The target is a DUF1971 domain-containing protein from Methylibium sp., with the sequence: MKRSSASEPSHSTPVFDQATLPAALRRERRTEPGVWGVIRMLEAQVQLSFMDPPQTKILSRGSPGLLLPDQPHLVEPIGAMRMQVEFYERLPKA

The starting antibody Fv, numbered sequentially along each chain, is: VH: EVQLVESGGGLVQPGRSLTLSCGASGFTVSRAAMHWVRQAPGKGLEWVSGIGSASGKTGYADSVKGRFIISRDNAKNSLYLHMRSLTAEDTALYYCAKDDDLLEGLSDYLDYWGQGTLVTVSS VL: QSVLTQPPSVSAAPGQKVAISCSGSTSKLNLDSVSWYQQFPGTAPKLLLYDLSKRASGIPDRFSGSKSGTSATLGITGLQTGDEAVYFCSTYDVKLKRWLFGGGTKLTVL

A model of the two together, with the target as the first chain:
């Protein structure tokens, strides 16, 4: 079993497009405790929204989104796009 | 192929304890959120407990909180439900189910279910 | 008791169609995350639809999912006697932090 490091994720999702993006990411959800996520855009953009405190960011290639443990968030595609989520067991080195 | 096989059910007296097991094959149990869902005779489905894929964070229905403990053993690729202080209301067929392990916790559905193990709580 | 409301039963003749609704009564239902399960007598539930409208592997396109207002709907066209089963909806309730199931709808094909 490979342990994650700040420079390498422990897991990565498949690449999602606007049709394959899981509904779980389109609803309010929380990153699991002890887990960090990084949303990486491969093409175009999504809106990443945080709920506590409320904040929105537009993610794009070269401008990834950081998900903190237990942080409520959701993702909304802005048209056609491609993205992937990486998971880490410690604060990632972005 | 994915398989989930529950065992450990049986007839127990009220107030007793019982441990259910779910052996998993065809996927790695720690890559999926794992759940116990029960069905009382002639009734619908009730979510009982779940354990998250990455962190192992646990959750419980109010009806079982404080009495049941979900756990997993990654070396045995198995899920457990430790049930204490059983009552007649716990009588049900207990299913082991998993979310989509290819999405690494980003799914809101249970793609595979076991056949269930029957727990009967009766004097 | 279920917090997702489904009709207890529906029926129609072979070749016809039915719709089975699923709605919340006490909290905002996340319709885009609704999943549907088919359960034949004496068997485990089987995933039919997920993420509202996506079919599980091997499920024919005469099974469809949609939403309208505050309800999700399972549609079945071209009914066959082999479709007789109980159908459950499910979703995760973010406020309650629980998985919710509907009470189930028994489909009879007459």
């Amino acid at each position: 079993m490979k342990r994650s490091s700040a420079s390498e994720p422990s897991h990565s999702t498949p690449v999602f497009d606007q049709a394959t993006l899981p509904a779980a990411l389109r609803r309010e959800r929380r990153t699991e405790p002890g887990v960090w996520g990084v949303i990486r855009m491969l093409e175009a953009q999504v809106q990443l929204s945080f709920m506590d405190p409320p904040q929105t960011k537009i993610l794009s290639r070269g401008s990834p989104g950081l998900l903190l443990p237990d942080q409520p968030h959701l993702v909304e595609p802005i048209g056609a796009m491609r993205m992937q989520v990486e998971f880490y067991e410690r604060l990632p080195k972005a | 192929e994915v398989q989930l096989v529950e065992s450990g059910g049986g007839l127990v007296q009220p107030g007793r304890s019982l441990t259910l097991s779910c052996g998993a094959s065809g996927f790695t149990v720690s890559r999926a959120a794992m759940h116990w869902v029960r069905q009382a005779p002639g009734k619908g489905l009730e979510w009982v407990s779940g354990i998250g894929s990455a962190s192992g964070k646990t959750g419980y229905a109010d009806s079982v909180k404080g009495r049941f403990i979900i756990s997993r053993d990654n070396a045995k690729n198995s899920l457990y439900l430790h049930m204490r202080s059983l009552t007649a209301e716990d009588t049900a067929l207990y299913y082991c189910a998993k979310d989509d392990d290819l999405l690494e916790g980003l799914s809101d559905y249970l793609d595979y279910w076991g056949q269930g193990t029957l727990v009967t709580v009766s004097s | 008791q279920s917090v997702l409301t489904q009709p207890p039963s529906v029926s129609a003749a072979p070749g016809q169609k039915v719709a089975i609704s699923c709605s919340g009564s006490t909290s905002k239902l996340n319709l885009d995350s609704v999943s549907w399960y088919q359960q034949f007598p004496g068997t485990a539930p089987k995933l039919l639809l997920y993420d509202l409208s996506k079919r599980a592997s091997g499920i024919p396109d005469r099974f469809s999912g949609s939403k309208s207002g505050t309800s999700a709907t399972l549609g079945i066209t071209g009914l066959q006697t082999g479709d007789e089963a109980v159908y459950f909806c499910s979703t995760y309730d973010v406020k309650l932090k629980r998985w919710l199931f509907g009470g189930g709808t028994k489909l009879t094909v007459l």

All structures and binding effects described here are computed estimates that await experimental confirmation.

As a result of heavy-chain A54S and E104P, predicted affinity falls sharply from that of the starting design, the initial reference. In the reference, the backbone of Ala54 in CDR-H2 hydrogen-bonds to target Glu32, and Glu104 in CDR-H3 lies against target His11 and Phe87. The mutant has no reliable pose. Proline shortens the side chain and constrains the loop, which may spoil that packing, although the swaps cannot be separated.

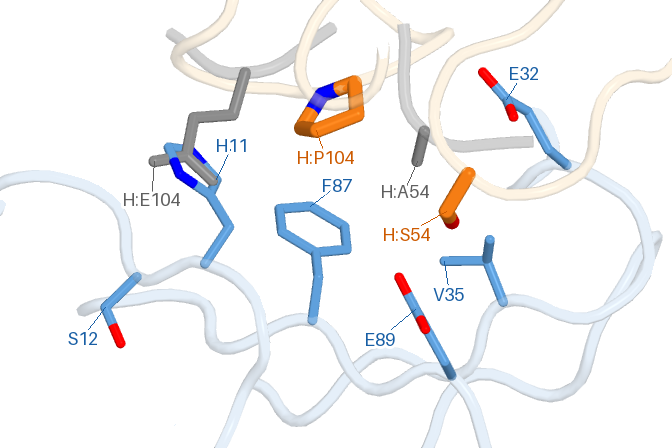
Heavy-chain E104P and A54S near target His11, Glu32 and Phe87, with old side chains gray, new ones orange and target residues blue. The close-ups each come from a single predicted structure, whose polar contacts are dashed; some don't hold up in repeat predictions, and the text doesn't count them.

Here heavy-chain R31I and G52N are examined, and predicted binding is diminished. Arg31 in CDR-H1 grazes target Ser10 and His11, whereas isoleucine keeps no consistent contact. Asn52 in CDR-H2 presses on target Glu32, which glycine only brushes. Elsewhere, heavy-chain Ser55 loses target Pro33, and heavy-chain Gly105 and Leu106 lose target Arg29, suggesting that the local gain disturbs more useful contacts.

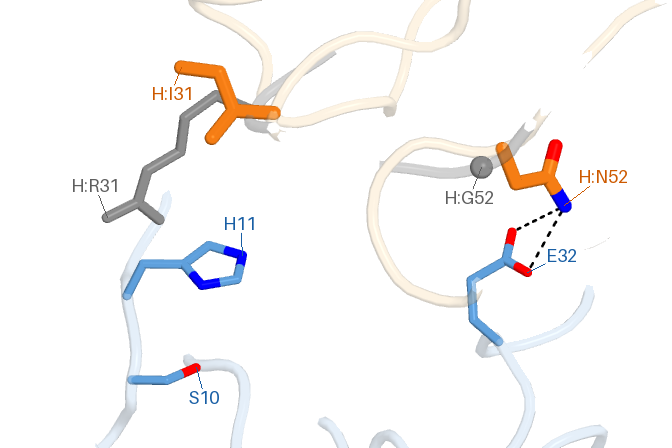
Heavy-chain G52N and R31I with target Ser10, His11 and Glu32.

The model says that heavy-chain K57R and E104R strengthen the interface. In CDR-H2, Arg57 packs against target Pro33 and forms a salt bridge with target Asp70, residues that lysine scarcely reaches. Arg104 keeps the packing on target His11 and Phe87 and adds a salt bridge to target Glu89. Long, positive side chains plausibly suit these acidic surroundings. Both swaps are carried forward in the new reference.

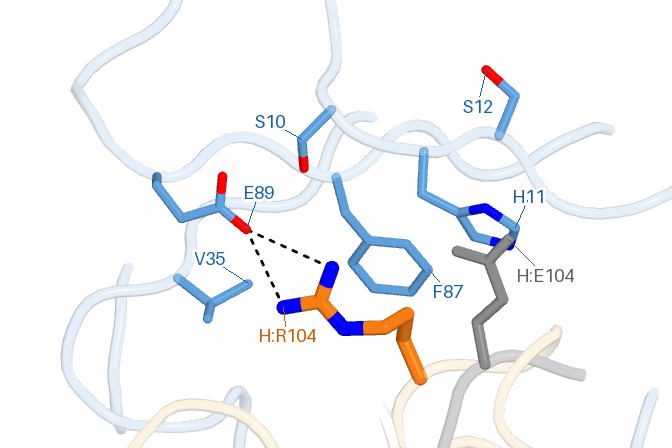
Heavy-chain E104R among target His11, Phe87 and Glu89.

Put simply, heavy-chain L102N and R104E are predicted to make the binder stick far less tightly. The pose changes, and Asn102 in CDR-H3 merely skims target Arg29, Arg30 and Glu32, without the backbone hydrogen bond that leucine makes to target His11. Glu104 rests on target Val35 and Phe87 but cannot pair with target Glu89. Charge reversal probably contributes, though the starting design holds the earlier pose with glutamate here.

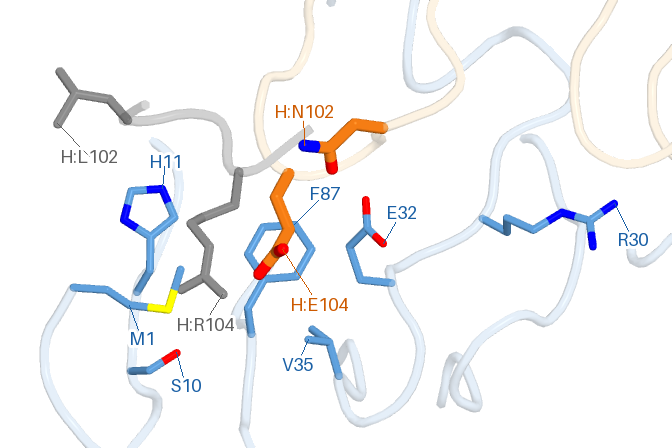
Heavy-chain R104E and L102N with target His11, Arg30, Glu32, Val35 and Phe87.

Given heavy-chain D101Q and L102H, both in CDR-H3, computed binding drops steeply. The reference's Asp101 brushes target His11, to which the Leu102 backbone is bonded. In a different pose, Gln101 hydrogen-bonds to the backbone of target Glu28 and Arg30, while His102 bonds through its backbone to target Arg29 and leans on target Glu32. These new polar contacts apparently fail to compensate for leaving the original arrangement.

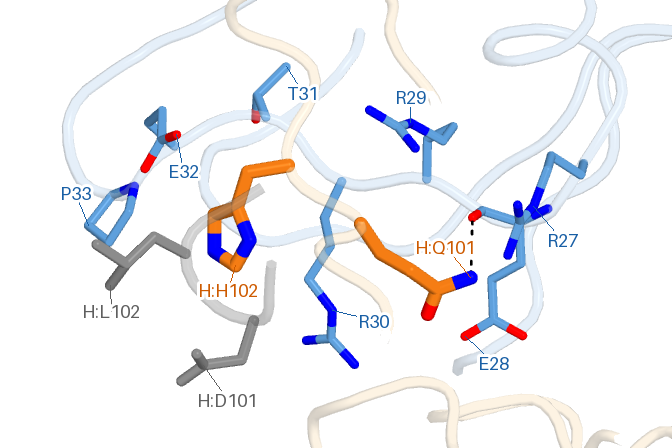
Heavy-chain L102H and D101Q beside target Glu28, Arg29, Arg30 and Glu32, with the old binder laid onto the new pose.

The mutant with light-chain D32F and D51M is predicted to be strongly affinity-lowering. Asp32 in CDR-L1 has only glancing contact with target Ala23, but Asp51 in CDR-L2 packs on this helical residue and hydrogen-bonds to its backbone. No dependable pose emerges after the swaps. Methionine is a poor substitute for a carboxylate as a hydrogen-bond acceptor, and phenylalanine may crowd the helix.

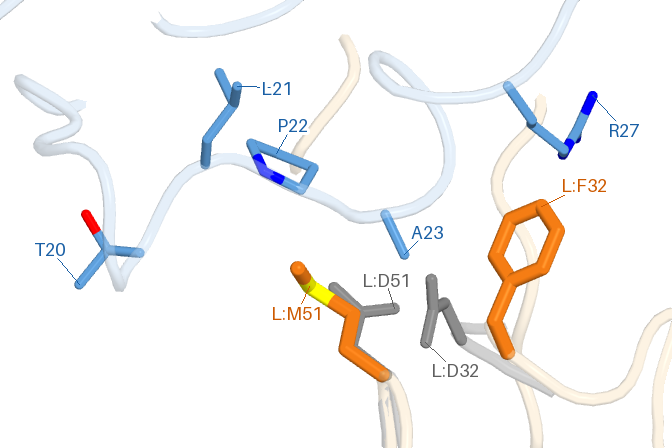
Light-chain D32F and D51M near target Pro22, Ala23 and Arg27, with the mutant laid onto the earlier design's pose.

With light-chain S33E and D51L, predicted affinity decreases. Ser33 in CDR-L1 lightly touches target Ala23, Ala24 and Arg27. In an altered pose, Glu33 packs on target Pro22 and takes over hydrogen bonding to the Ala23 backbone, while Leu51 has no lasting contact. The helix seems to attract a carboxylate, but supplying one from a different loop does not reproduce the reference's fit.

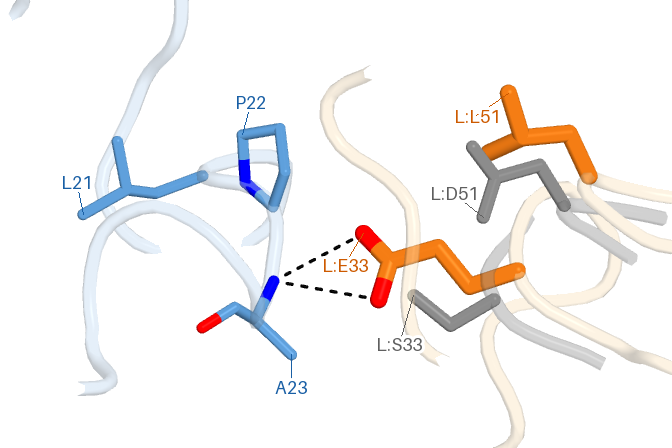
Light-chain S33E and D51L beside target Leu21, Pro22 and Ala23, with the old binder laid onto the new pose.

When light-chain S33V and K54N are examined, modelled binding is greatly diminished. In the reference, Ser33 lies at the edge of the target helix, and Lys54 in CDR-L2 hydrogen-bonds to the backbone of target Ala19. The mutant cannot be placed with confidence. Asparagine may be too short to reach that backbone, and valine puts a branched, nonpolar group where a small hydroxyl sits.

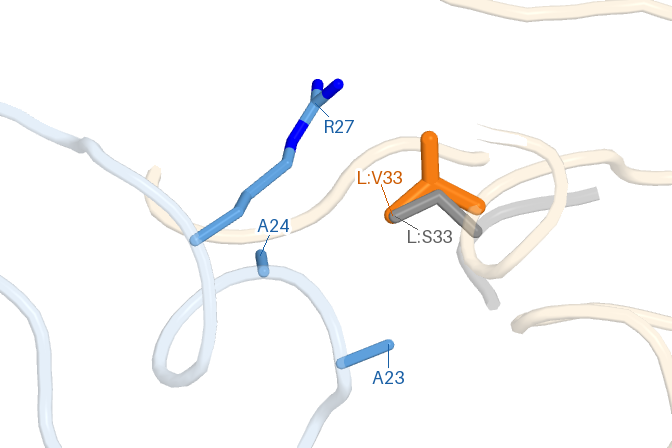
Light-chain S33V next to target Ala23, Ala24 and Arg27.

According to the model, heavy-chain S55P and light-chain S33R weaken the interface severely. Ser55 in CDR-H2 hydrogen-bonds to target Glu32 and packs against it and Pro33, whereas Ser33 is peripheral. No credible pose remains. Proline removes both the hydroxyl and the backbone NH, and arginine would bring bulk and positive charge close to target Arg27; either could be responsible.

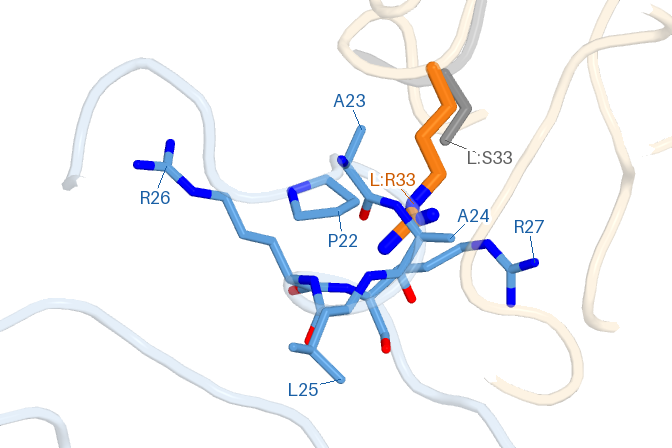
Light-chain S33R near target Ala23, Ala24 and Arg27, with the mutant laid onto the earlier design's pose.

Heavy-chain L106W and light-chain D51I are expected to make the binder stick much less tightly. Leu106 in CDR-H3 nestles among target Pro22, Leu25, Arg29, Val85 and Phe87, a largely hydrophobic pocket. The mutant's placement is unresolved, but tryptophan may be too large for this space, and isoleucine cannot supply the Asp51 hydrogen bond to target Ala23.

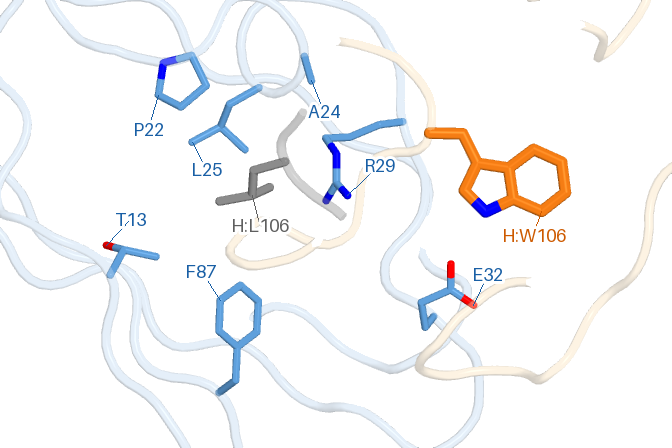
Heavy-chain L106W among target Pro22, Leu25, Arg29 and Phe87, with the mutant laid onto the earlier design's pose.

Predicted binding, given heavy-chain L103F and R104V, drops markedly. Leu103 in CDR-H3 rests on target Phe16, and Arg104 spans target His11, Phe87 and Glu89. With no trustworthy pose for the mutant, the cause is uncertain. Valine gives up both reach and charge, while a rigid phenyl ring may not fit where leucine does.

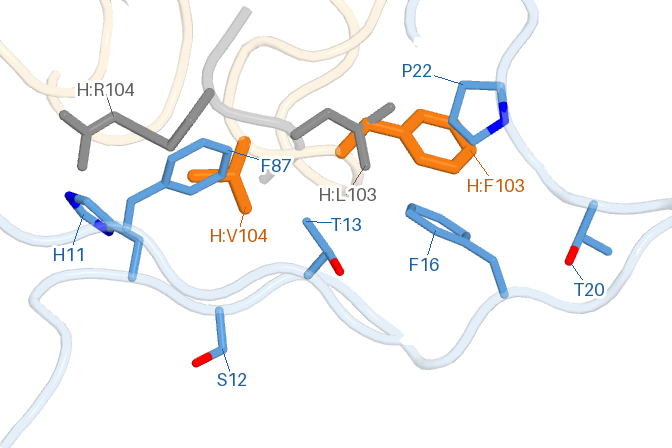
Heavy-chain R104V and L103F with target His11, Phe16, Pro22 and Phe87.

The combination of heavy-chain L102F and light-chain D51Y is classed by the prediction as strongly affinity-lowering. The reference's hydrogen bonds at these positions go to target His11 and Ala23, respectively, and the mutant finds no convincing pose. Phenylalanine retains the backbone groups of Leu102 but might displace them, and tyrosine replaces the compact Asp51 carboxylate with a large neutral ring.

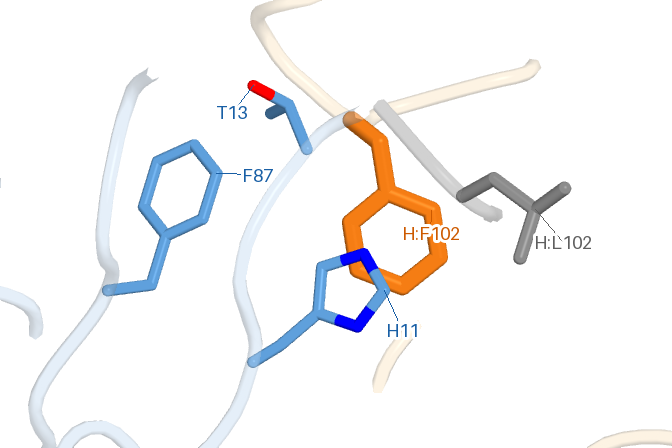
Heavy-chain L102F near target His11, Thr13 and Phe87, with the mutant laid onto the earlier design's pose.

As a result of heavy-chain L102V and D108N, computed affinity decreases greatly. Asp108 in CDR-H3 packs on target Ala24 and forms a salt bridge with target Arg27. Asparagine preserves its shape but not its charge, which could explain the absence of a reliable pose. Valine's branching close to the backbone may also disturb the bond from position 102 to target His11.

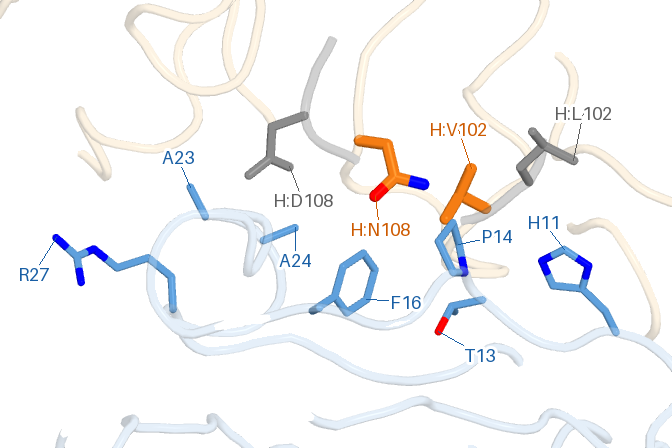
Heavy-chain L102V and D108N with target His11, Ala24 and Arg27.

Here heavy-chain S55E and light-chain Y92L are examined, and predicted binding is essentially unaffected. Glu55 gives up serine's hydrogen bond and packing with target Glu32 and only skims target Pro33 and Gly34. Leu92 in CDR-L3 brushes target Arg27 as tyrosine does, and heavy-chain Leu106 loses touch with target Pro22. The serine's contacts thus appear dispensable in this combination. Neither swap is retained.

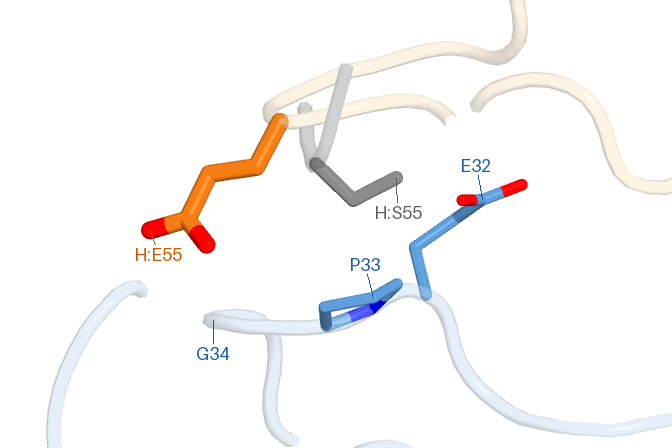
Heavy-chain S55E beside target Glu32, Pro33 and Gly34.

The model indicates that heavy-chain G52A and R104F strengthen the interface. Ala52, like glycine, only grazes target Glu32. Phe104 keeps the packing on target His11 and Phe87, although the salt bridge to target Glu89 disappears, as does that between heavy-chain Arg57 and target Asp70. An aromatic ring may complement these neighbouring rings well enough to outweigh the losses, and alanine may steady CDR-H2. Both swaps enter the new reference.

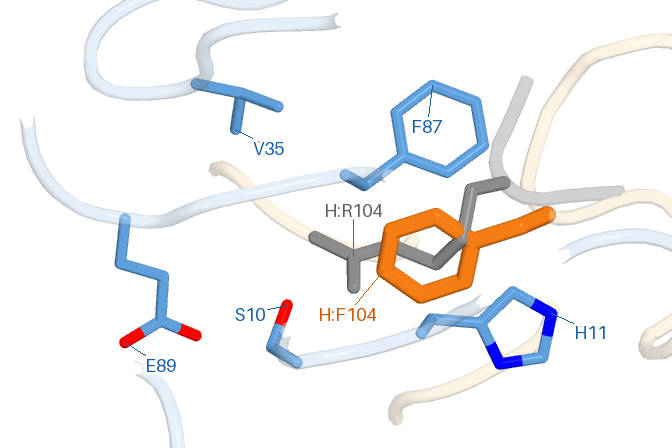
Heavy-chain R104F among target His11, Val35, Phe87 and Glu89.

In simple terms, heavy-chain L103F and light-chain N30Y are predicted to loosen the binder's hold considerably. Leu103 now packs on target Phe16 and Pro22, while Asn30 in CDR-L1 hardly reaches target Arg27. No secure pose is found. This repeats the earlier result with L103F under a different partner swap, which suggests, without proving, that the site prefers leucine to an aromatic ring.

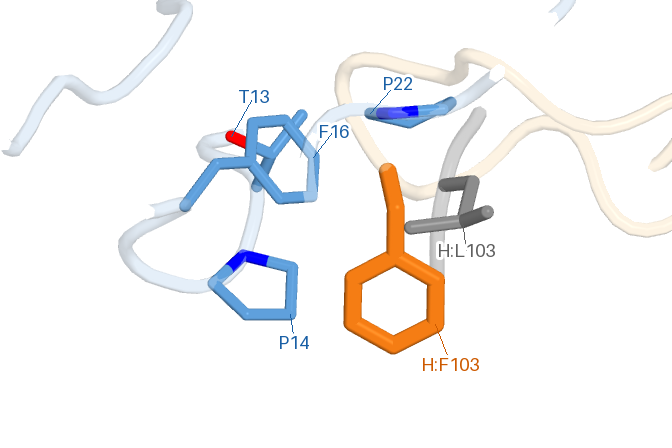
Heavy-chain L103F near target Phe16 and Pro22, with the mutant laid onto the earlier design's pose.

Given heavy-chain R57K and light-chain D32T, modelled binding drops substantially. Position 57 makes only marginal contact with target Pro33 before and after, and the same holds for position 32 and target Ala23. The contacts do not explain so large a loss.

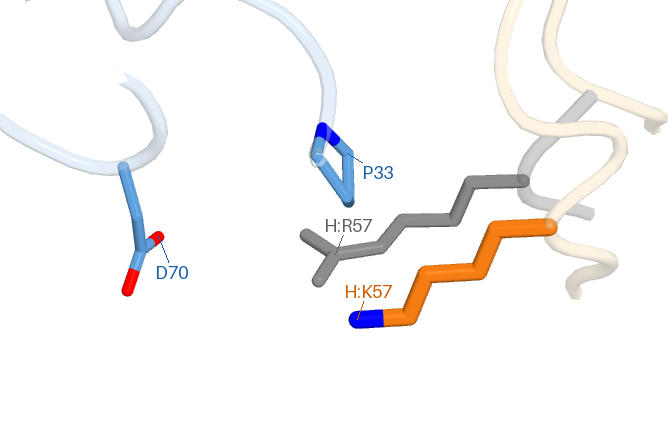
Heavy-chain R57K with target Pro33 and Asp70.

The mutant carrying heavy-chain G105E and L106V is predicted to be sharply affinity-lowering. In the reference, the Gly105 backbone in CDR-H3 hydrogen-bonds to target Arg29, and Leu106 packs among target Leu25, Arg29, Val85 and Phe87. The mutant has no well-defined pose. Glutamate may crowd a position suited to glycine, and valine may underfill the pocket that tryptophan seems to overfill.

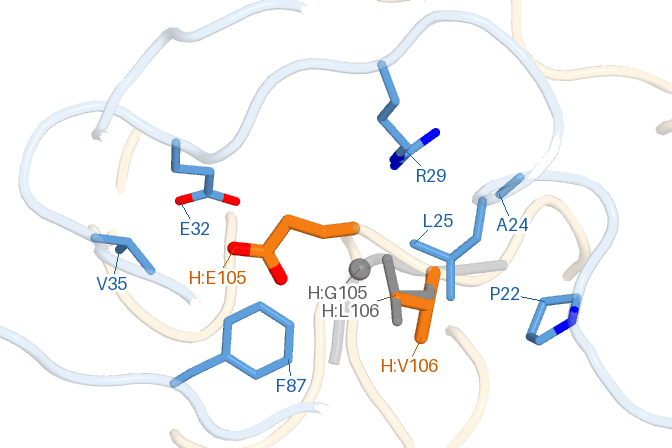
Heavy-chain L106V and G105E with target Leu25, Arg29, Val35 and Phe87.

The best design overall carries heavy-chain G52A, K57R and E104F. It is predicted to bind far better than the starting design, with moderate confidence in the modelled interface. Its sequence is: VH: EVQLVESGGGLVQPGRSLTLSCGASGFTVSRAAMHWVRQAPGKGLEWVSGIASASGRTGYADSVKGRFIISRDNAKNSLYLHMRSLTAEDTALYYCAKDDDLLFGLSDYLDYWGQGTLVTVSS VL: QSVLTQPPSVSAAPGQKVAISCSGSTSKLNLDSVSWYQQFPGTAPKLLLYDLSKRASGIPDRFSGSKSGTSATLGITGLQTGDEAVYFCSTYDVKLKRWLFGGGTKLTVL

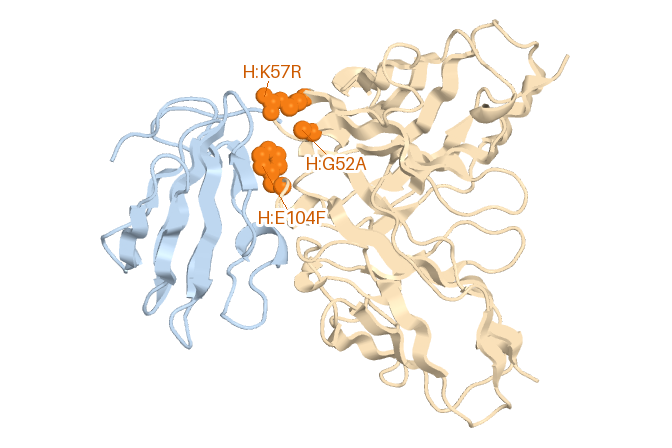
The whole final complex, with the target pale blue, the binder pale orange and the side chains that differ from the start as orange spheres.

The predictions favor an interface centred on heavy-chain CDR-H3. They favor leucine at 102, whose backbone bonds to target His11; leucine at 103, against target Phe16 and Pro22; and a large side chain at 104, against target His11 and Phe87, with phenylalanine in the best design. Gly105 supplies a backbone bond to target Arg29, Leu106 fills the pocket by target Leu25, Val85 and Phe87, and Asp108 provides the negative charge for target Arg27.

Around this core, the preferred heavy-chain CDR-H2 has alanine at 52, arginine at 57, and small residues at 53 to 55 that hydrogen-bond to target Glu32, although Ser55 appears replaceable by glutamate. On the light-chain side, the predictions favor Asp51 and Lys54 as partners for the backbone of target Ala23 and Ala19, with Val94 packing on target Arg27.

Because every mutant pairs swaps, the cautions for individual positions remain inferences. The predictions disfavor proline at heavy-chain 55 or 104, replacing the CDR-H3 leucines or Gly105, neutralizing heavy-chain Asp108, putting nonpolar or aromatic residues at light-chain 51, and altering light-chain Asp32 or Ser33, however slight their contacts appear.